The target is a DUF4911 domain-containing protein from Leptotrichiaceae.

Target sequence: MIDYEYIIKIDRKDIDIMNKITEAYEGIGNIRTLSASEGLVKILTNKYFLNDVDLMLEKIRKVFKINVEVLSIKKWEGEI

Starting nanobody (VHH), numbered sequentially along the chain: QVQLVETGGGLVQPGGSLRLSCTASGFDIEAYYLRWVRQAPGKGLEWLSGIMAFSGRTTYADSVKGRFTISRDNAKNTLYLQMNSLQPDDTAVYFCAASNNGGSSFGDLNAPMDYWGQGTQVTVSS

Every structure and binding outcome described here is computed, and none is measured.

## Design 1: N100V

The first swap replaces Asn100 in the binder's CDR3 with valine. The starting design has no reliable pose, so Asn100 has no contacts to assign. Predicted affinity rises sharply, and N100V is carried forward. Val100 only grazes target Leu71 and Ser72, too little to explain the gain. Valine favors an extended backbone, so it may help CDR3 line up with this target strand.

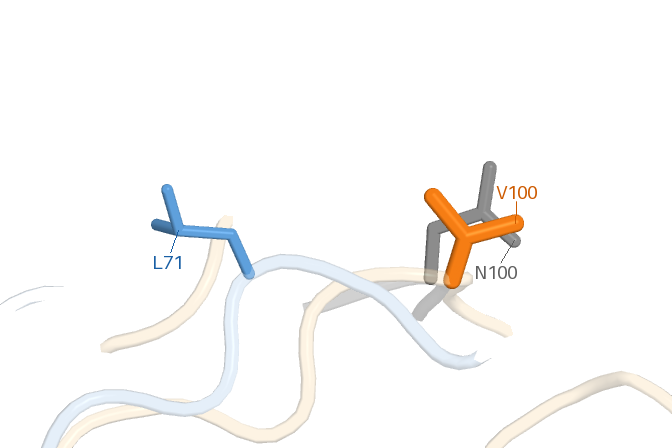
N100V beside target Leu71, with the old side chain in gray, the new one in orange and the target in blue. Throughout, dashed lines are the polar contacts of just the one model drawn; a bond that most other predictions lack is treated as absent in the text.

## Design 2: G103I

Binder Gly103, in CDR3, makes a backbone-to-backbone hydrogen bond with target Val70 and is swapped for isoleucine. This design badly underperforms the best design so far in silico, so Gly103 stays. No dependable pose emerges. The loop may lack room for a side chain here, or need backbone angles that only glycine adopts easily.

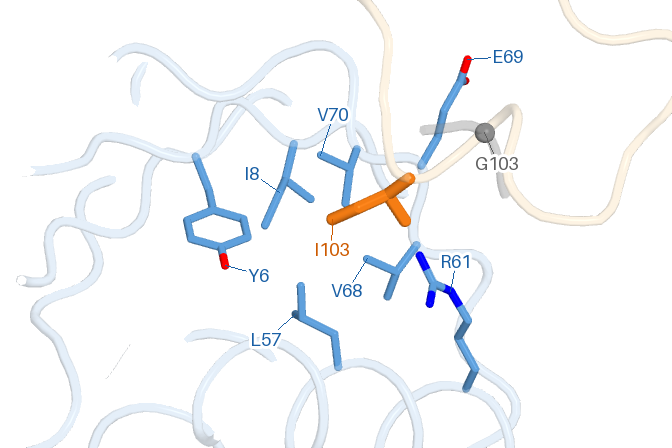
G103I overlaid on the earlier pose, with target residues including Arg61, Val68, Glu69 and Val70.

## Design 3: N101G

Glycine replaces CDR3 Asn101, which hydrogen-bonds to target Glu69 and rests against Leu71. The swap is predicted to be very damaging and is dropped. The binder can no longer be placed with confidence. Removing the side chain probably costs its contacts and also loosens the loop.

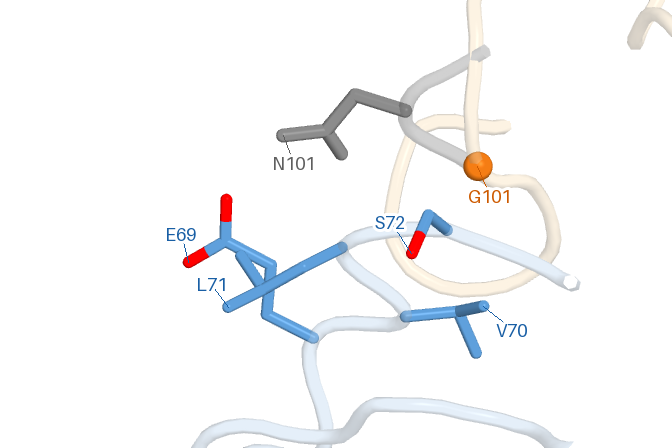
N101G overlaid on the earlier pose, with target Glu69, Val70, Leu71 and Ser72.

## Design 4: Y33F

In CDR1, Tyr33 lies against target Ile73, and a swap to phenylalanine removes its hydroxyl. This is predicted to improve binding, making N100V/Y33F the best design so far. Phe33 touches target Val70 as well as Ile73. Binder Phe54 gains contact with target Lys74, and binder Val100 with target Ser72, while binder Asn101 loses its hydrogen bond to target Glu69. A wholly nonpolar ring likely suits the hydrophobic valine and isoleucine better.

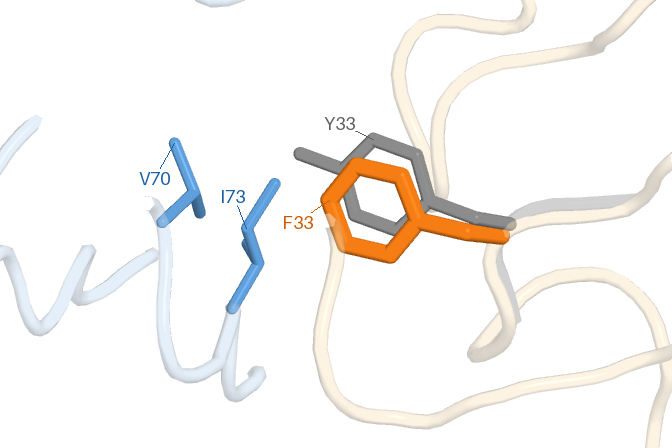
Y33F with target Val70 and Ile73.

## Design 5: G102I

CDR3 Gly102, whose backbone hydrogen-bonds to that of target Val70, becomes isoleucine. Predicted affinity falls steeply, and the glycine is kept. Ile102 retains the bond and adds packing against Val70, but binder Gly103 loses its hydrogen bonds to target Arg61 and Val70, and binder Val100 loses its packing with target Ser72. Making room for the side chain seems to displace the neighboring backbone.

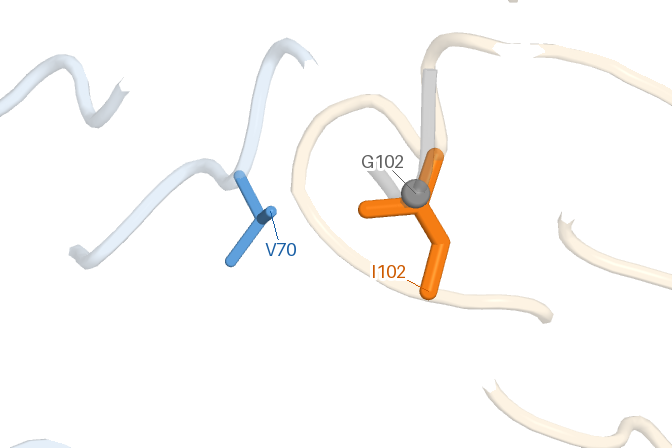
G102I with target Val70.

## Design 6: G103Y

Tyrosine takes the place of binder Gly103, whose backbone now hydrogen-bonds to target Arg61 as well as Val70. The swap is predicted to impair binding severely and is not kept. There is no trustworthy pose. As with isoleucine, the bulk or the loss of glycine's backbone freedom may disrupt pairing with the target strand.

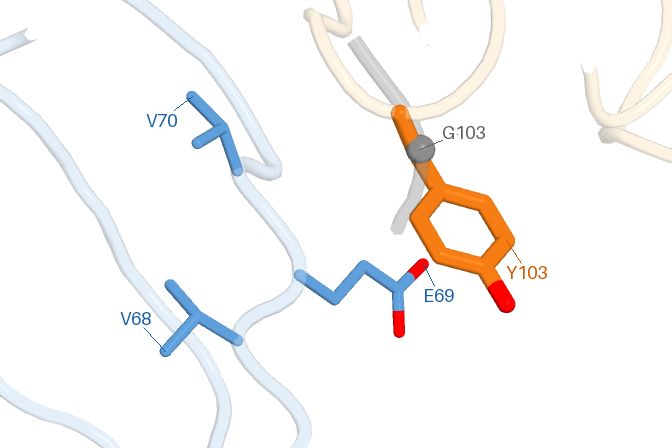
G103Y overlaid on the earlier pose, with target Val68, Glu69 and Val70.

## Design 7: S55R

Ser55 in CDR2 touches Leu50 and hydrogen-bonds to Asp54, both on a target helix. With arginine in its place, the design underperforms by a wide margin in silico, so serine remains. The prediction settles on no clear pose. Although arginine could in principle pair with the aspartate, it is probably too long for a spot that serine already spans.

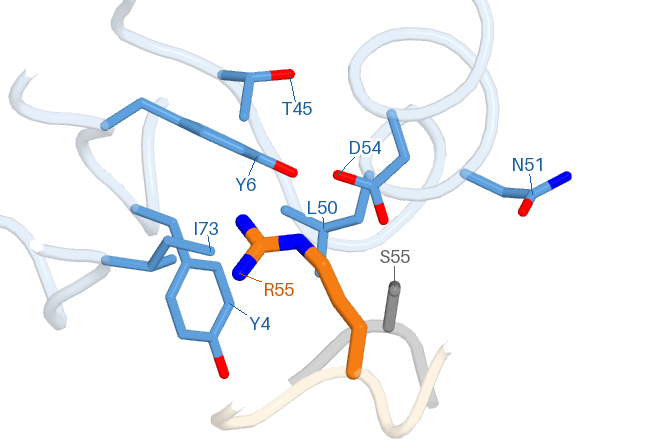
S55R with target residues including Tyr4, Leu50, Asn51 and Asp54.

## Design 8: S104D

Aspartate replaces CDR3 Ser104, which hydrogen-bonds to target Asn67 and, through its backbone, to target Arg61. The result is a large fall in predicted affinity, and the swap is discarded. Asp104 keeps the backbone bond but not the one to Asn67, and binder Val100 loses its packing with target Ser72. A small, neutral hydroxyl appears to fit better than a carboxylate, even with an arginine nearby.

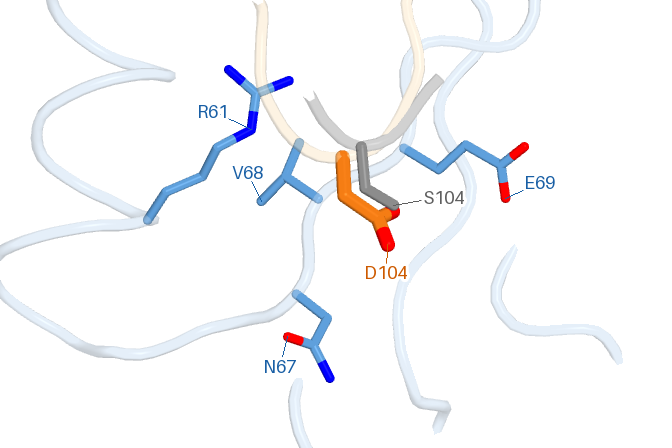
S104D with target Arg61, Asn67, Val68 and Glu69.

## Design 9: G103A

Alanine adds just a methyl group to binder Gly103, the backbone partner of target Arg61 and Val70. The swap is predicted to be highly damaging, and glycine stays. Again the binder has no reliable placement. Since alanine fares like isoleucine and tyrosine, the problem is probably having any side chain here, whether through crowding or restricted backbone angles.

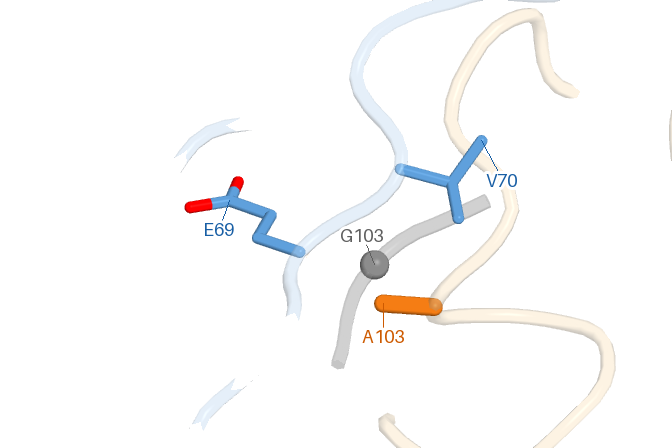
G103A overlaid on the earlier pose, with target Glu69 and Val70.

## Design 10: F54M

CDR2 Phe54, which nestles against target Tyr4, Ile73, Lys74 and Lys75, is swapped for methionine. Predicted affinity falls, so phenylalanine is retained. Met54 reaches the same residues, and binder Ala53 gains packing with target Ile73, so the contacts alone do not explain the loss. A broad, rigid ring may cover this surface better than a flexible chain.

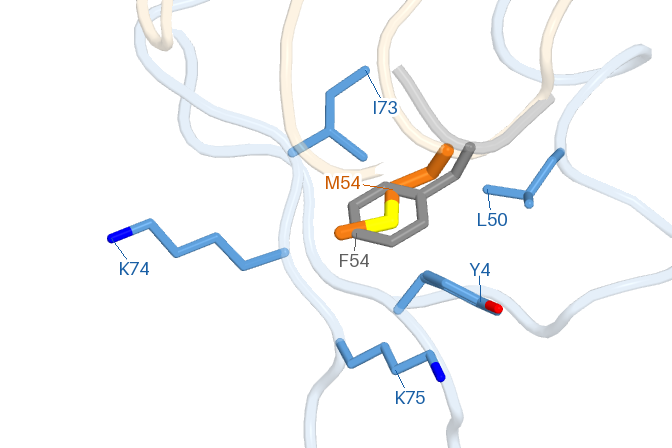
F54M with target Tyr4, Leu50, Ile73, Lys74 and Lys75.

## Design 11: N101Q

Binder Asn101, now resting on target Leu71, is lengthened by one methylene to glutamine. In silico the design underperforms heavily and is set aside. Gln101 still touches Leu71, but over in CDR2, Arg57 loses its salt bridge with target Glu58. The longer amide may shift how the whole binder sits, though the local contacts give no clear cause.

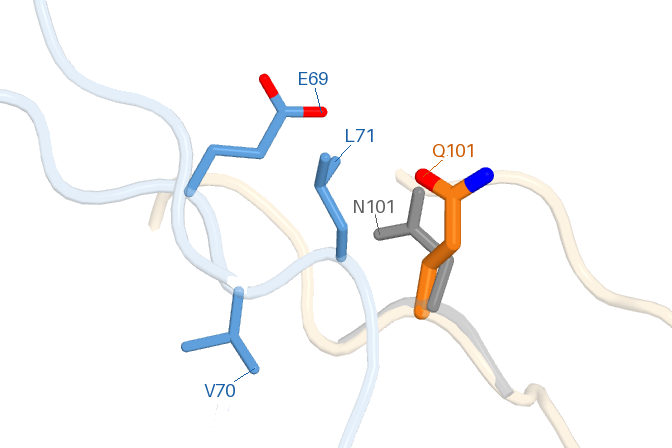
N101Q with target Glu69, Val70 and Leu71.

## Design 12: N101D

The same binder Asn101, against target Leu71, becomes aspartate, similar in shape but negatively charged. Binding is predicted to be greatly impaired, and asparagine stays. No convincing pose is found. Repulsion from nearby target Glu69 is plausible. Taken with the glycine and glutamine swaps, this suggests that the position needs both asparagine's length and its neutrality.

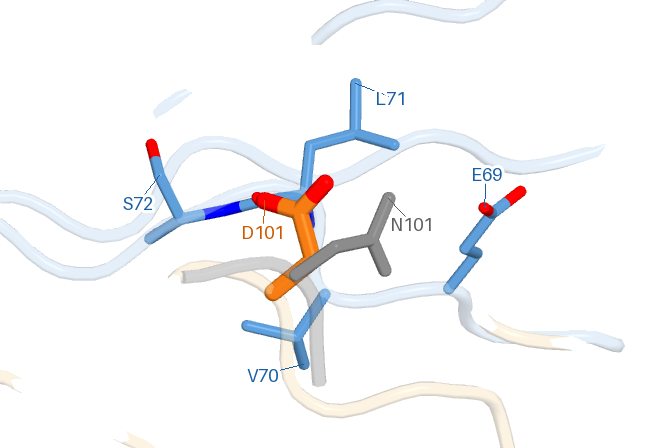
N101D overlaid on the earlier pose, with target Glu69, Val70, Leu71 and Ser72.

## Design 13: F33W

Tryptophan replaces binder Phe33, which covers target Val70 and Ile73. The design underperforms the best design so far in silico, and Phe33 is kept. Trp33 meets the same residues, and binder Asn101 regains its hydrogen bond to target Glu69, so no lost contact accounts for the result. Tyrosine and tryptophan both add size and a polar group, either of which may suit this patch less well.

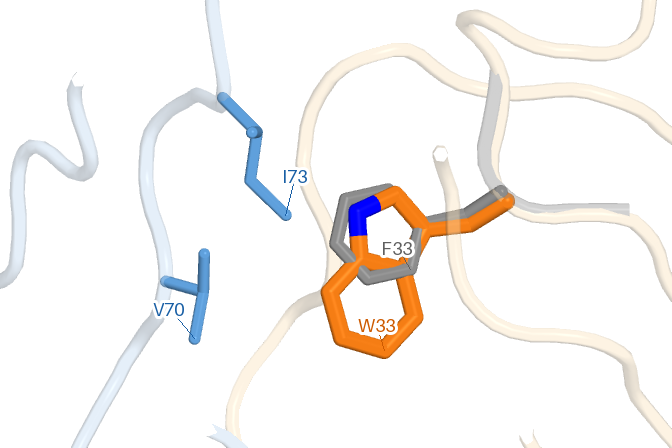
F33W with target Val70 and Ile73.

## Design 14: R57N

Arg57 in CDR2 leans on target Leu55 and forms a salt bridge with target Glu58. A swap to asparagine is predicted to be tolerated, with essentially no change, and the best design so far keeps arginine. Asn57 instead hydrogen-bonds to target Asn51 and Asp54 and sits against Asn51. One set of polar contacts on the helix apparently makes up for the other.

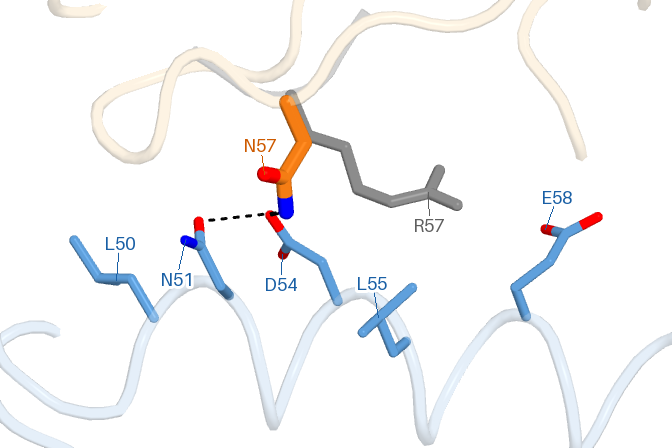
R57N with target Leu50, Asn51, Asp54, Leu55 and Glu58.

## Design 15: F54I

Isoleucine replaces binder Phe54, the ring that contacts target Tyr4, Ile73, Lys74 and Lys75. Predicted affinity falls a long way, and the swap is dropped. Ile54 keeps Tyr4 and Ile73 and picks up target Leu50, but misses both lysines. Binder Met52 loses target Asp54, while binder Ala53 gains packing with Ile73 and binder Asn101 a hydrogen bond to target Glu69. The short, branched side chain seems to lack the reach that methionine preserves.

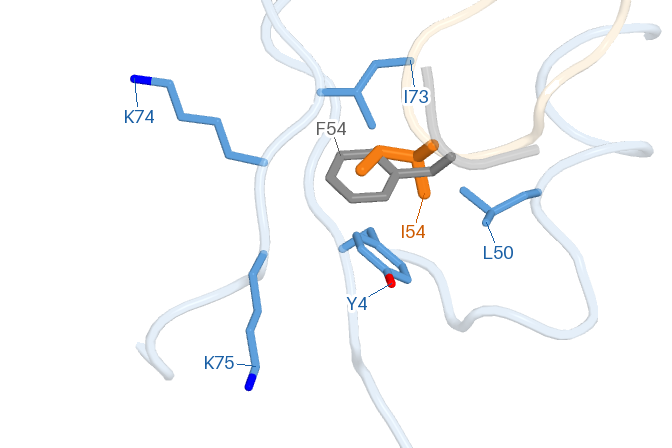
F54I with target Tyr4, Leu50, Ile73, Lys74 and Lys75.

## Design 16: G102R

Binder Gly102, paired through its backbone with target Val70, is changed to arginine. The swap is predicted to be severely damaging, so glycine remains. The modelled complex is too uncertain to read contacts from. As with isoleucine, a side chain probably disturbs the loop's close approach, and here it also brings a charge toward a hydrophobic surface.

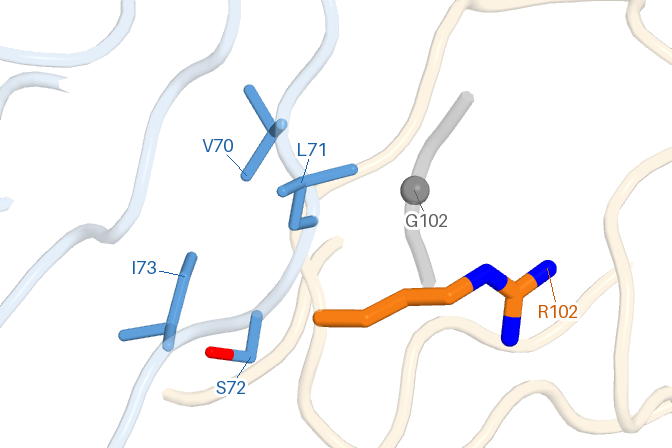
G102R overlaid on the earlier pose, with target Val70, Leu71, Ser72 and Ile73.

## Design 17: M52R

In CDR2, Met52 lies against target Asp54 and is swapped for arginine. This is predicted to impair binding strongly, and methionine is retained. With no reliable pose, there is no evidence of a salt bridge to the aspartate. The larger, charged group may be hard to bury here, so an opposite charge nearby is no guarantee of a gain.

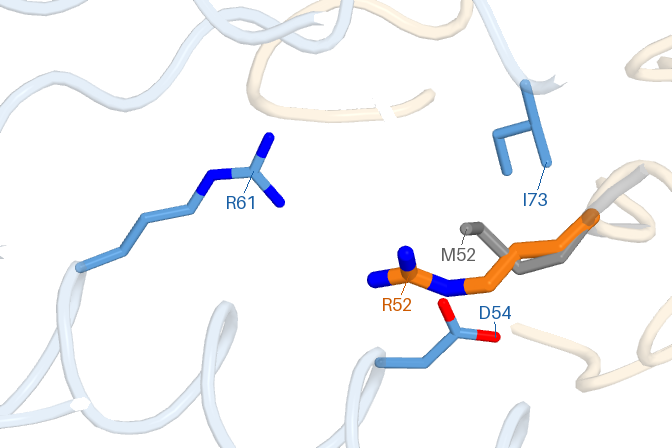
M52R overlaid on the earlier pose, with target Asp54, Arg61 and Ile73.

## Design 18: A53P

Proline replaces CDR2 Ala53, which only brushes target Ile73. The swap is predicted to be advantageous, and N100V/Y33F/A53P becomes the best design so far. Pro53 sits snugly against Ile73. Its ring adds nonpolar contact and may also stiffen the loop that presents binder Phe54 and Ser55.

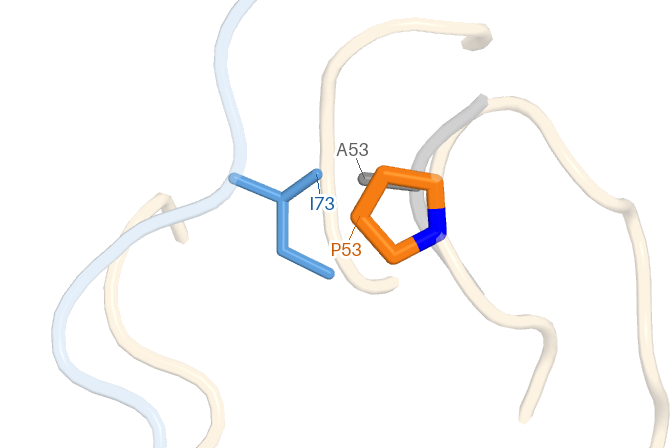
A53P with target Ile73.

## Design 19: G102W

Tryptophan goes in at binder Gly102, whose contact is the backbone hydrogen bond with target Val70. Predicted affinity falls sharply, and the swap is not kept. Trp102 holds that bond and presses against target Tyr6, Asp54, Leu57, Val70 and Ile73. Binder Asn101 also gains a hydrogen bond to target Glu69, and binder Phe106 reaches target Glu58. However, binder Phe33 loses Val70 and Ile73, and binder Met52 loses Asp54. The indole appears to take over surface that CDR1 and CDR2 already serve, without making up for their displacement.

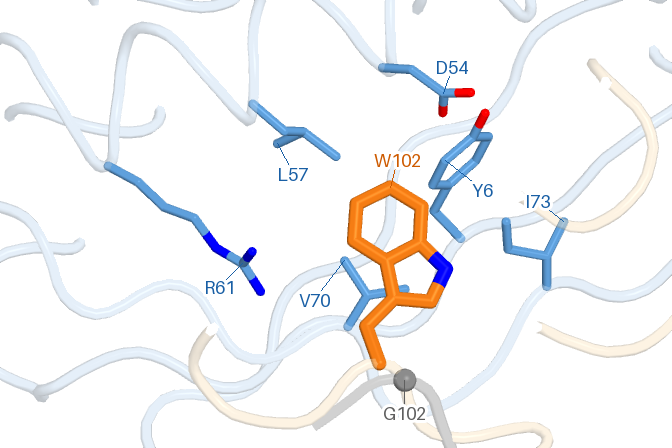
G102W with target Tyr6, Asp54, Leu57, Arg61, Val70 and Ile73.

## The resulting design

The overall best is design 18, which carries Y33F/A53P/N100V. It far outperforms the starting nanobody in silico, and its interface is predicted with moderate confidence.

Final sequence: QVQLVETGGGLVQPGGSLRLSCTASGFDIEAYFLRWVRQAPGKGLEWLSGIMPFSGRTTYADSVKGRFTISRDNAKNTLYLQMNSLQPDDTAVYFCAASVNGGSSFGDLNAPMDYWGQGTQVTVSS

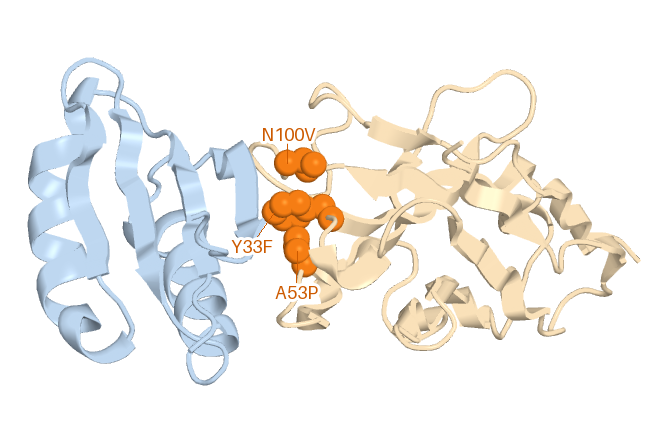
The whole final complex, with the target in pale blue, the binder in pale orange and the side chains of Y33F/A53P/N100V as orange spheres.

## What this target wants from a binder

The predictions favor a CDR3 that lies backbone to backbone with the target strand at Val70. Binder Gly102 and Gly103 make this pairing, and every replacement tried at either is predicted to be very damaging. Around them, the binder does best with valine at 100 against target Ser72, a short neutral amide at 101 against target Leu71, and serine at 104, bonded to target Arg61 and Asn67.

They also favor nonpolar cover around target Ile73, supplied by binder Phe33, Pro53 and Phe54. Phenylalanine is preferred to tyrosine or tryptophan at 33, and to methionine or isoleucine at 54, where it extends to target Tyr4, Lys74 and Lys75. Against the target helix, the preferred binder residues are the uncharged Met52 and the small, hydrogen-bonding Ser55, both meeting target Asp54. Binder position 57 is more forgiving, accepting arginine or asparagine.

The predictions argue against side chains at binder positions 102 and 103, arginine at 52 or 55, and aspartate at 101 or 104. They also disfavor bulk that makes new contacts at the expense of the backbone pairing or the existing hydrophobic packing.